# An antibody Fv against a Brassica ubiquitin-fold protein

The starting design is an antibody Fv that rests both variable domains on its target, a membrane-anchored ubiquitin-fold protein from Brassica. All structures and binding outcomes here are computed predictions, and none comes from an assay.

Target: MGSEDWIELKFRLADGTDIGPSKYSPSMTVSSLKEKIISQWPKDSEYIPLSVNDVKLITAGKILDNNRTLAESRLPVGVISTVHLLFPPPTSHKKSEELQVDPPIKNRCLCTIL

Starting design: VH: EVQLVQSGGGLVKPGGSLRLSCAASGITLSGYAVSWVRQAPGKGLEWVSVIDYRGDTYYADSVKGRFTISRDNSKNTLYLQMNSLRAEDTAVYYCARGLRPFTMKIGLEYWGQGTLVTVSS VL: DIQMTQSPSSLSASVGDRVTITCRASQSVEIFVNWYQQKPGKAPKLLIYAAIILASGVPSRFSGSGSETEFTLTISSLHPDDFATYYCQQTFDPSSQTFGQGTKVEIK

Predicted structure:
Amino acid sequence: MGSEDWIELKFRLADGTDIGPSKYSPSMTVSSLKEKIISQWPKDSEYIPLSVNDVKLITAGKILDNNRTLAESRLPVGVISTVHLLFPPPTSHKKSEELQVDPPIKNRCLCTIL
Amino acid sequence: EVQLVQSGGGLVKPGGSLRLSCAASGITLSGYAVSWVRQAPGKGLEWVSVIDYRGDTYYADSVKGRFTISRDNSKNTLYLQMNSLRAEDTAVYYCARGLRPFTMKIGLEYWGQGTLVTVSS
Amino acid sequence: DIQMTQSPSSLSASVGDRVTITCRASQSVEIFVNWYQQKPGKAPKLLIYAAIILASGVPSRFSGSGSETEFTLTISSLHPDDFATYYCQQTFDPSSQTFGQGTKVEIK
């Protein structure tokens, strides 16, 4: 795919807020996309993803596979795709839950990822 | 040990009132959606009410105006005040907390043991 | 309110069988369907959330699929522990977090 064939993604969080849309290279892997998301996650949030395997990206009823590119994941060019962004729940080993956690990411630098 | 320990059930006449309690230990209710779900004998699950992390409340139409959900964060306890009880309110009542904070859209991970409410003349 | 319709209402199956339960929403709920297992006298147990994500500690023979209005719970090879009643629930609409009517899976 050429550079004009950018894949445009909007991420929807569990509270219903959207991040993006932003444009991504079709040759980017799903794991690289997740790494960008993690690197830009607010570090003062107590619910942050620690690794690529913590982040689940879901669209069209499927979980995107880390080892595939965005193109191989059959994300369409020329339309904005909504991708649900979810973390797995914390393990049952948490003793007391933090009483105040930061909200999910809103209007963060994800829109500048190219 | 995560526990949601329920109390306050029992037998009550139509038109009466009960208050159900659900005390949490090992997890916090603050910051989470916490729900009441009921199950009439031999029947399926029915959502009753939820209180979200901001304190906003929502009710099934069948209980609106009669039931009030509340949470006391200092006691880590959820309540359901049930007024004007009817025979069709007879059920086992479960409290449950959502899996993740700051949303009502994710499933109910932690459940109480259930408490029976019987509304009978 | 969003109606959640499960099918079948009950089924009989043998250990090792593949079991499929369907849940249909009267309008789109995006991905926000949860699946629960319940045994008599016990509280429900969360199996699947967000239509497809397996809850912690749930065996991998359970899987979920679907989005928008049609959702499926699949048990790839039925175990004796899986004879129970299963419920879907939508949590897309905070004002109406409706359950399906349930599917009882019985031993044949």

Numbering runs sequentially along each chain, without an antibody numbering scheme. VL covers the target's strands: VL Glu30 forms a salt bridge with target Arg12, while VL Ile31, Phe32, Ile52 and Ile53 cover a surface that includes target Ile58 and His84. The CDR-H3 loop of VH lies against the target's loops at Ala14, Tyr47, Phe87 and Pro89. Each mutant is compared with its parent, the best design up to that point.

## CDR-H3 and the nearby VL framework

Relative to the parent, VH R100K makes the Fv an equivalent binder in the prediction. VH Arg100 packs against target Phe87 and hydrogen-bonds to its backbone, whereas lysine only grazes target Tyr47 and Phe87. VH Ile106 also leaves target Ala14, while VH Tyr53 and Phe102 gain contact with target Pro104. Either the hydrogen bond is worth little or the new packing offsets its loss. The parent stays.

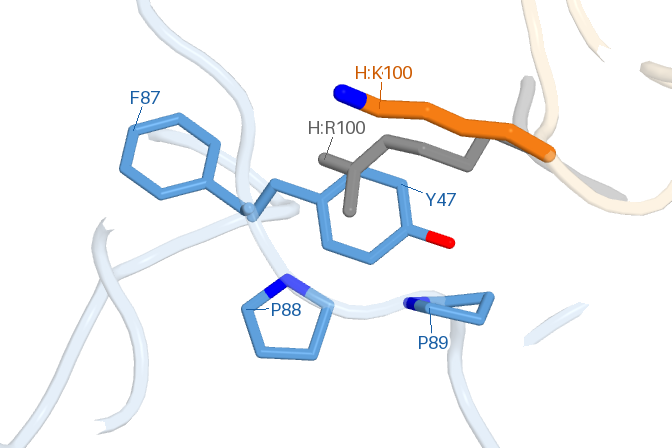
VH R100K near target Tyr47, Phe87 and Pro89, with the old side chain gray, the new one orange and target residues blue. Each close-up shows one of several predicted models, with close polar atoms joined by dashes; only those that persist from model to model count as bonds in the text.

For the mutant combining VH I106R and VL Y49P, the modelled interface binds far worse. In the parent, VH Ile106 packs against target Ala14 and VL Tyr49 brushes target Pro89; the mutant has no reliable pose. Arginine puts charge into a nonpolar contact, and proline may distort the framework, but we cannot separate these possibilities. Neither substitution is kept.

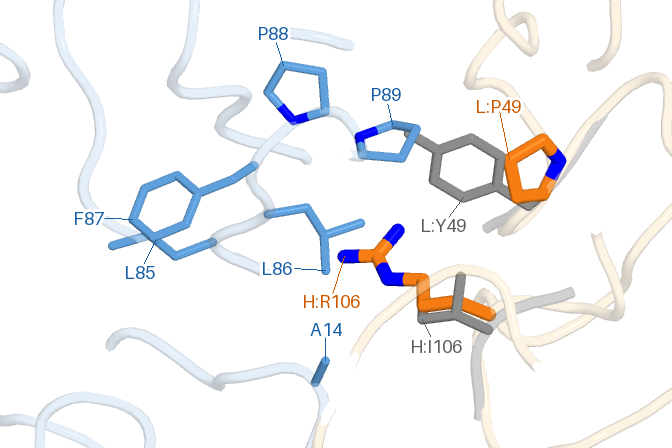
VH I106R and VL Y49P laid onto the parent's pose, near target Ala14 and Leu85 through Pro89.

The computed verdict on VH K105R is improved binding. Lysine just reaches target Ala14, while arginine lightly touches target Ala14, Asp15 and Gly16. The pose shifts, and VH Pro101 moves from target Tyr47 to Pro90. The broad guanidinium group may suit this loop's exposed backbone and acidic side chain, though such light contacts make that tentative. This mutant becomes the parent.

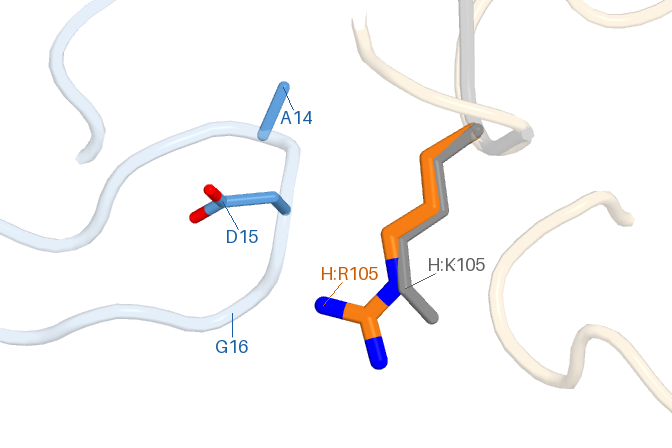
VH K105R beside target Ala14, Asp15 and Gly16.

## The light-chain loops and CDR-H1

Predicted binding by the VL I53L mutant resembles that of the parent. Isoleucine packs against target Lys56 and Ile58; in a shifted pose, leucine keeps Ile58 and trades Lys56 for Ile63. This patch seems to accept either aliphatic shape. VL Ile53 stays.

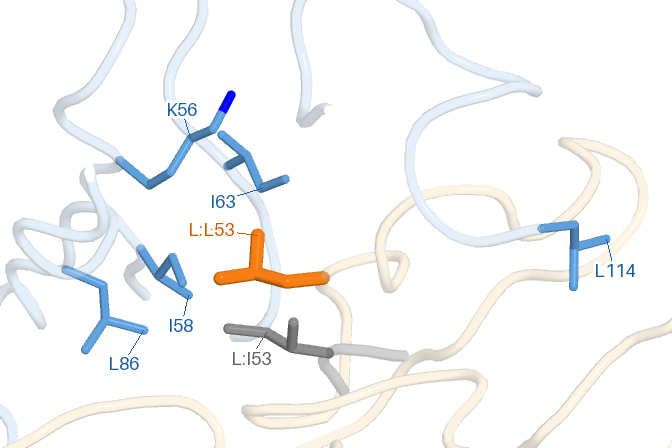
VL I53L among target Lys56, Ile58, Ile63 and Leu86.

Relative to the parent, VH Y32W with VL F32I probably binds worse, according to the prediction. The VH substitution swaps a faint contact with target Pro90 for one with Tyr47. VL Phe32 packs against target Ala14 and His84, but isoleucine holds no lasting contact. The pose moves, and VH Pro101 loses target Pro90. Removing the VL ring is a plausible cause, although the tryptophan may contribute. The pair is dropped.

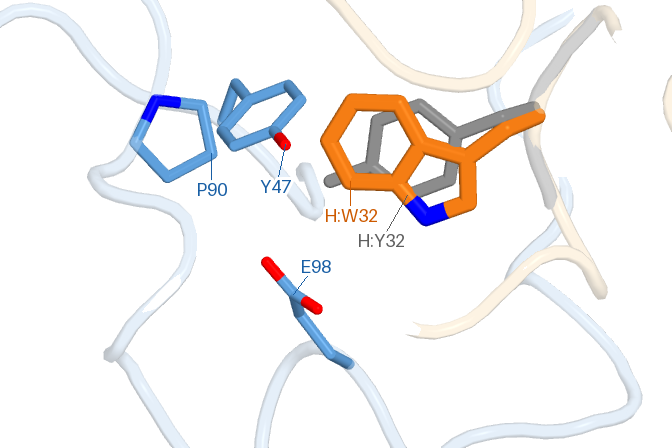
VH Y32W near target Tyr47, Pro90 and Glu98, with the parent laid onto the new pose.

In brief, the prediction for VL E30Y is much worse. The glutamate forms a salt bridge with target Arg12 and a hydrogen bond with His84, and with tyrosine no dependable pose emerges. Tyrosine is bulkier and uncharged, so it cannot replace the ion pair. Because this substitution stands alone, it is good evidence that VL Glu30 anchors the modelled interface, and the glutamate remains.

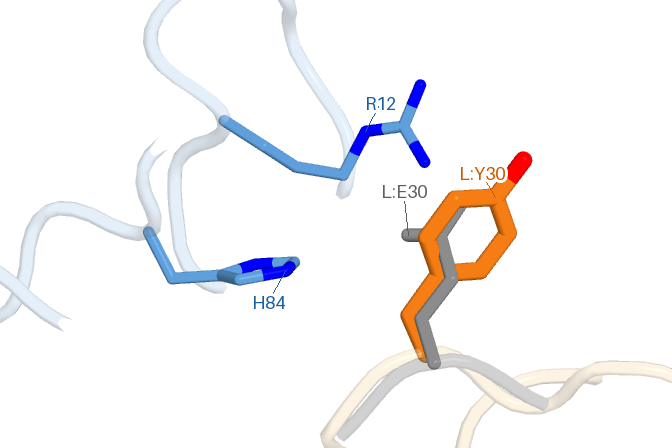
VL E30Y facing target Arg12 and His84.

VH Y32F gives a binder predicted to be equivalent to the parent. Tyrosine only skims target Pro90, and phenylalanine makes no persistent contact as the pose shifts. The hydroxyl apparently contributes little, and the parent is unchanged.

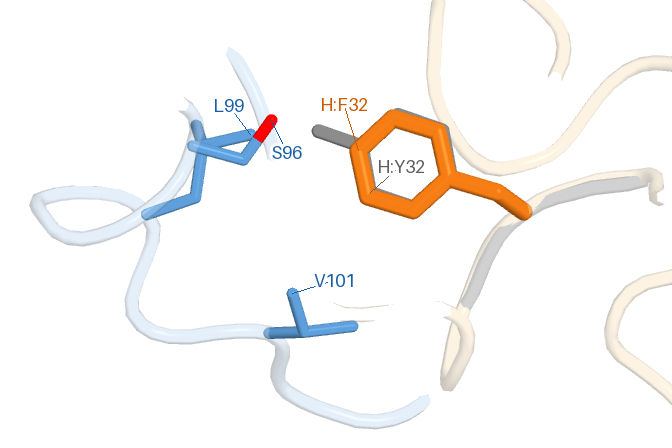
VH Y32F near target Ser96, Leu99 and Val101, with the parent laid onto the new pose.

## The middle of CDR-H3

With VH P101V, the modelled interface binds about the same. Proline packs against target Pro90, while valine, in a shifted pose, packs against Tyr47. One small nonpolar contact replaces another, suggesting that proline's rigid ring is not essential. The substitution is not carried forward.

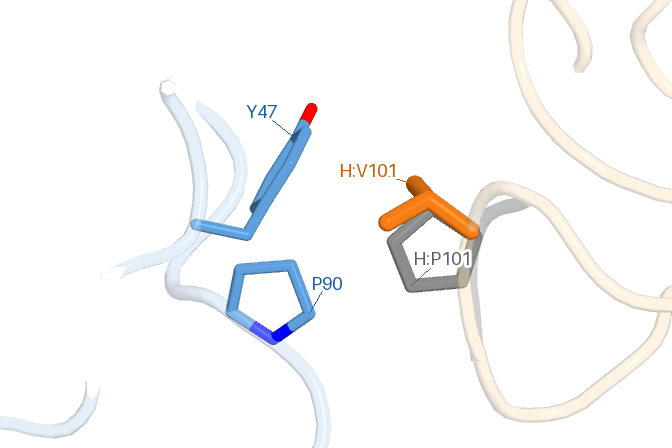
VH P101V with target Tyr47 and Pro90, the parent laid onto the new pose.

The computed verdict on VH F102W with VL F32L is greatly reduced binding. In the parent, VH Phe102 lies against target Glu46, and VL Phe32 against target Ala14 and His84. The mutant yields no trustworthy pose. Tryptophan may crowd its site, or leucine may fail to replace a flat ring. Both mutants lacking VL Phe32 fare poorly, but each carries a second substitution. Both phenylalanines stay.

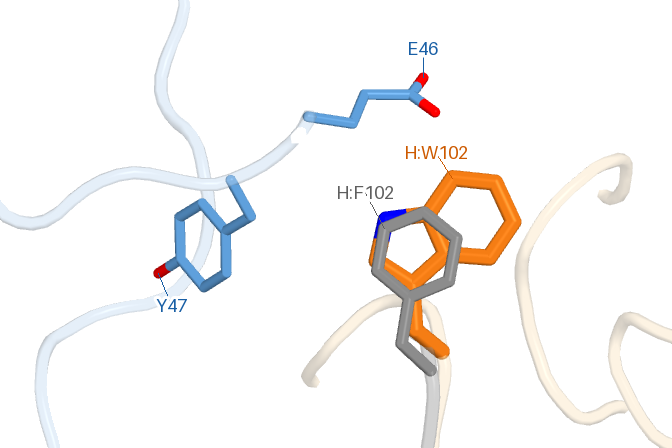
VH F102W beside target Glu46 and Tyr47.

Predicted binding by the VH R100T mutant surpasses that of the parent. Arginine hydrogen-bonds to the backbone of target Phe87 and packs against Phe87 and Pro89; threonine keeps only Pro89. As the pose shifts, VH Pro101 loses target Pro90 and VH Thr103 loses its hydrogen bond to the target Ala14 backbone. The contacts therefore do not explain the gain. Since lysine brings no benefit here, perhaps a short, uncharged side chain lets the loop settle more comfortably. This mutant becomes the parent.

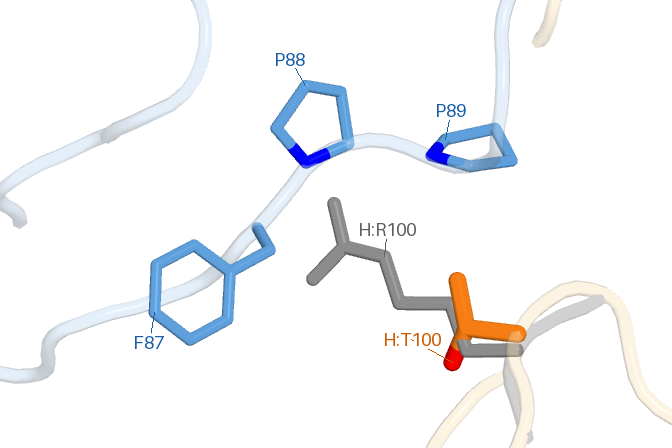
VH R100T beside target Phe87, Pro88 and Pro89, with the parent laid onto the new pose.

## The heavy-chain loops and the target's C-terminal stretch

Relative to this parent, VH G26V probably binds the same, as modelled. Glycine has no stable contact, and valine merely grazes target Leu99. So marginal a contact probably buries little surface, and the glycine stays.

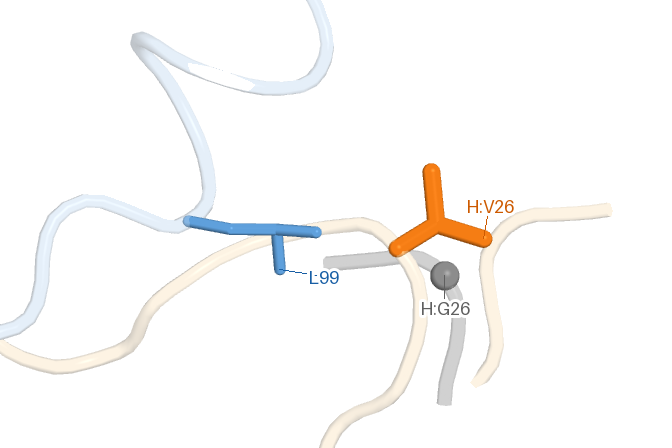
VH G26V near target Leu99.

In a word, the prediction for VH T28I with VH Y110F is neutral. VH Thr28 lightly touches target Glu97 and Gln100, and VH Tyr110 hydrogen-bonds to target His93. Both replacements lack the hydroxyl, and neither keeps a regular contact. The pose shifts, and VH Pro101 regains target Pro90. The polar contacts may be dispensable, or the regained packing may compensate. Neither substitution is adopted.

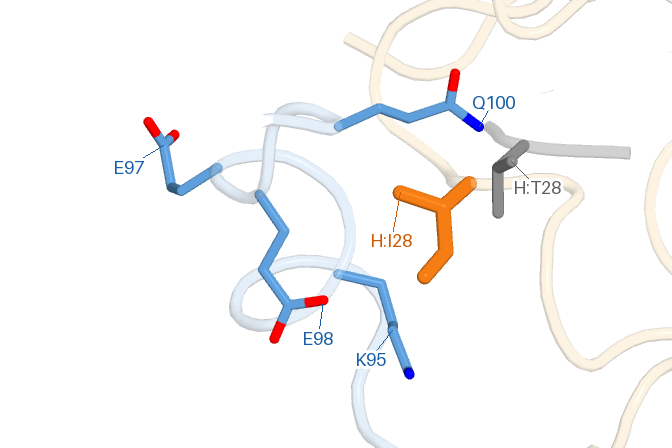
VH T28I near target Lys95, Glu97, Glu98 and Gln100.

VH L99Y with VL Y49Q makes the Fv a far poorer binder in the prediction. VH Tyr99 packs against target Pro89 as leucine does, while VL Gln49 loses the tyrosine's light touch on that proline, and the pose shifts. These small contact changes do not account for so large a drop. Extra bulk in VH or lost framework support in VL could be responsible. The parent stands.

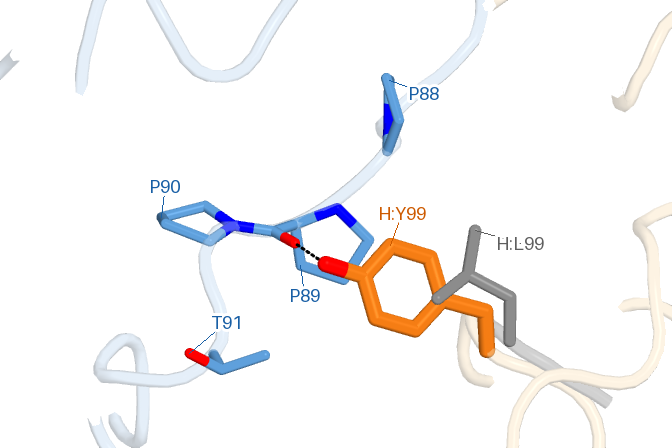
VH L99Y beside target Pro88, Pro89, Pro90 and Thr91.

For VH Y53H with VH D56I, the modelled interface binds better. Neither original CDR-H2 residue contacts the target consistently. In the shifted pose, VH His53 packs against target Glu46 and hydrogen-bonds to it, while VH Ile56 remains out of steady contact. An imidazole is a suitable donor for a carboxylate, but removing the aspartate's negative charge could also help, so the credit belongs to the pair. Both are kept.

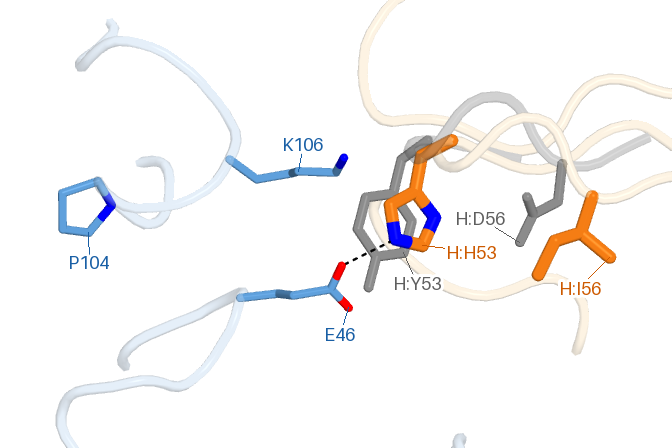
VH Y53H and VH D56I near target Glu46, Pro104 and Lys106.

## The whole interface

The best design overall carries VH Y53H, D56I, R100T and K105R, with VL unchanged. It is predicted to bind far better than the starting design, and its interface is modelled with confidence.

Final design: VH: EVQLVQSGGGLVKPGGSLRLSCAASGITLSGYAVSWVRQAPGKGLEWVSVIDHRGITYYADSVKGRFTISRDNSKNTLYLQMNSLRAEDTAVYYCARGLTPFTMRIGLEYWGQGTLVTVSS VL: DIQMTQSPSSLSASVGDRVTITCRASQSVEIFVNWYQQKPGKAPKLLIYAAIILASGVPSRFSGSGSETEFTLTISSLHPDDFATYYCQQTFDPSSQTFGQGTKVEIK

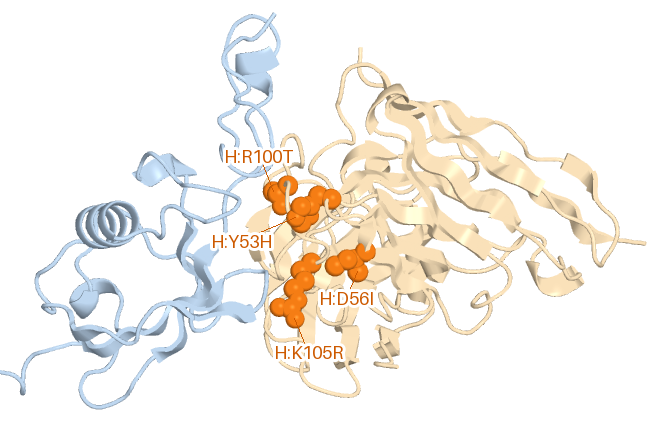
The final complex, with the target pale blue, the binder pale orange and the side chains that differ from the start as orange spheres.

On the target's strands, the predictions favor an acidic side chain at VL position 30 to pair with target Arg12 and His84. Aliphatic residues at VL 31, 52 and 53 cover target Ile58 and its neighbors, with leucine tolerated at 53. VL Phe32 appears worth keeping against target Ala14 and His84.

On the target's loops, they favor VH Leu99 and a compact VH Thr100 against target Pro89, and VH Phe102 against target Glu46 and Tyr47. VH Thr103 packs against target Ala14, whose backbone hydrogen-bonds with VH Arg105 in the final model. VH His53, accompanied by Ile56, supplies a partner for target Glu46.

The clearest thing to avoid is replacing VL Glu30 with a neutral aromatic residue. The predictions also disfavor changing VL Phe32 or Tyr49 while enlarging a VH side chain, though the individual effects remain unresolved. Adjusting the light contacts with the target's C-terminal stretch brings no predicted gain.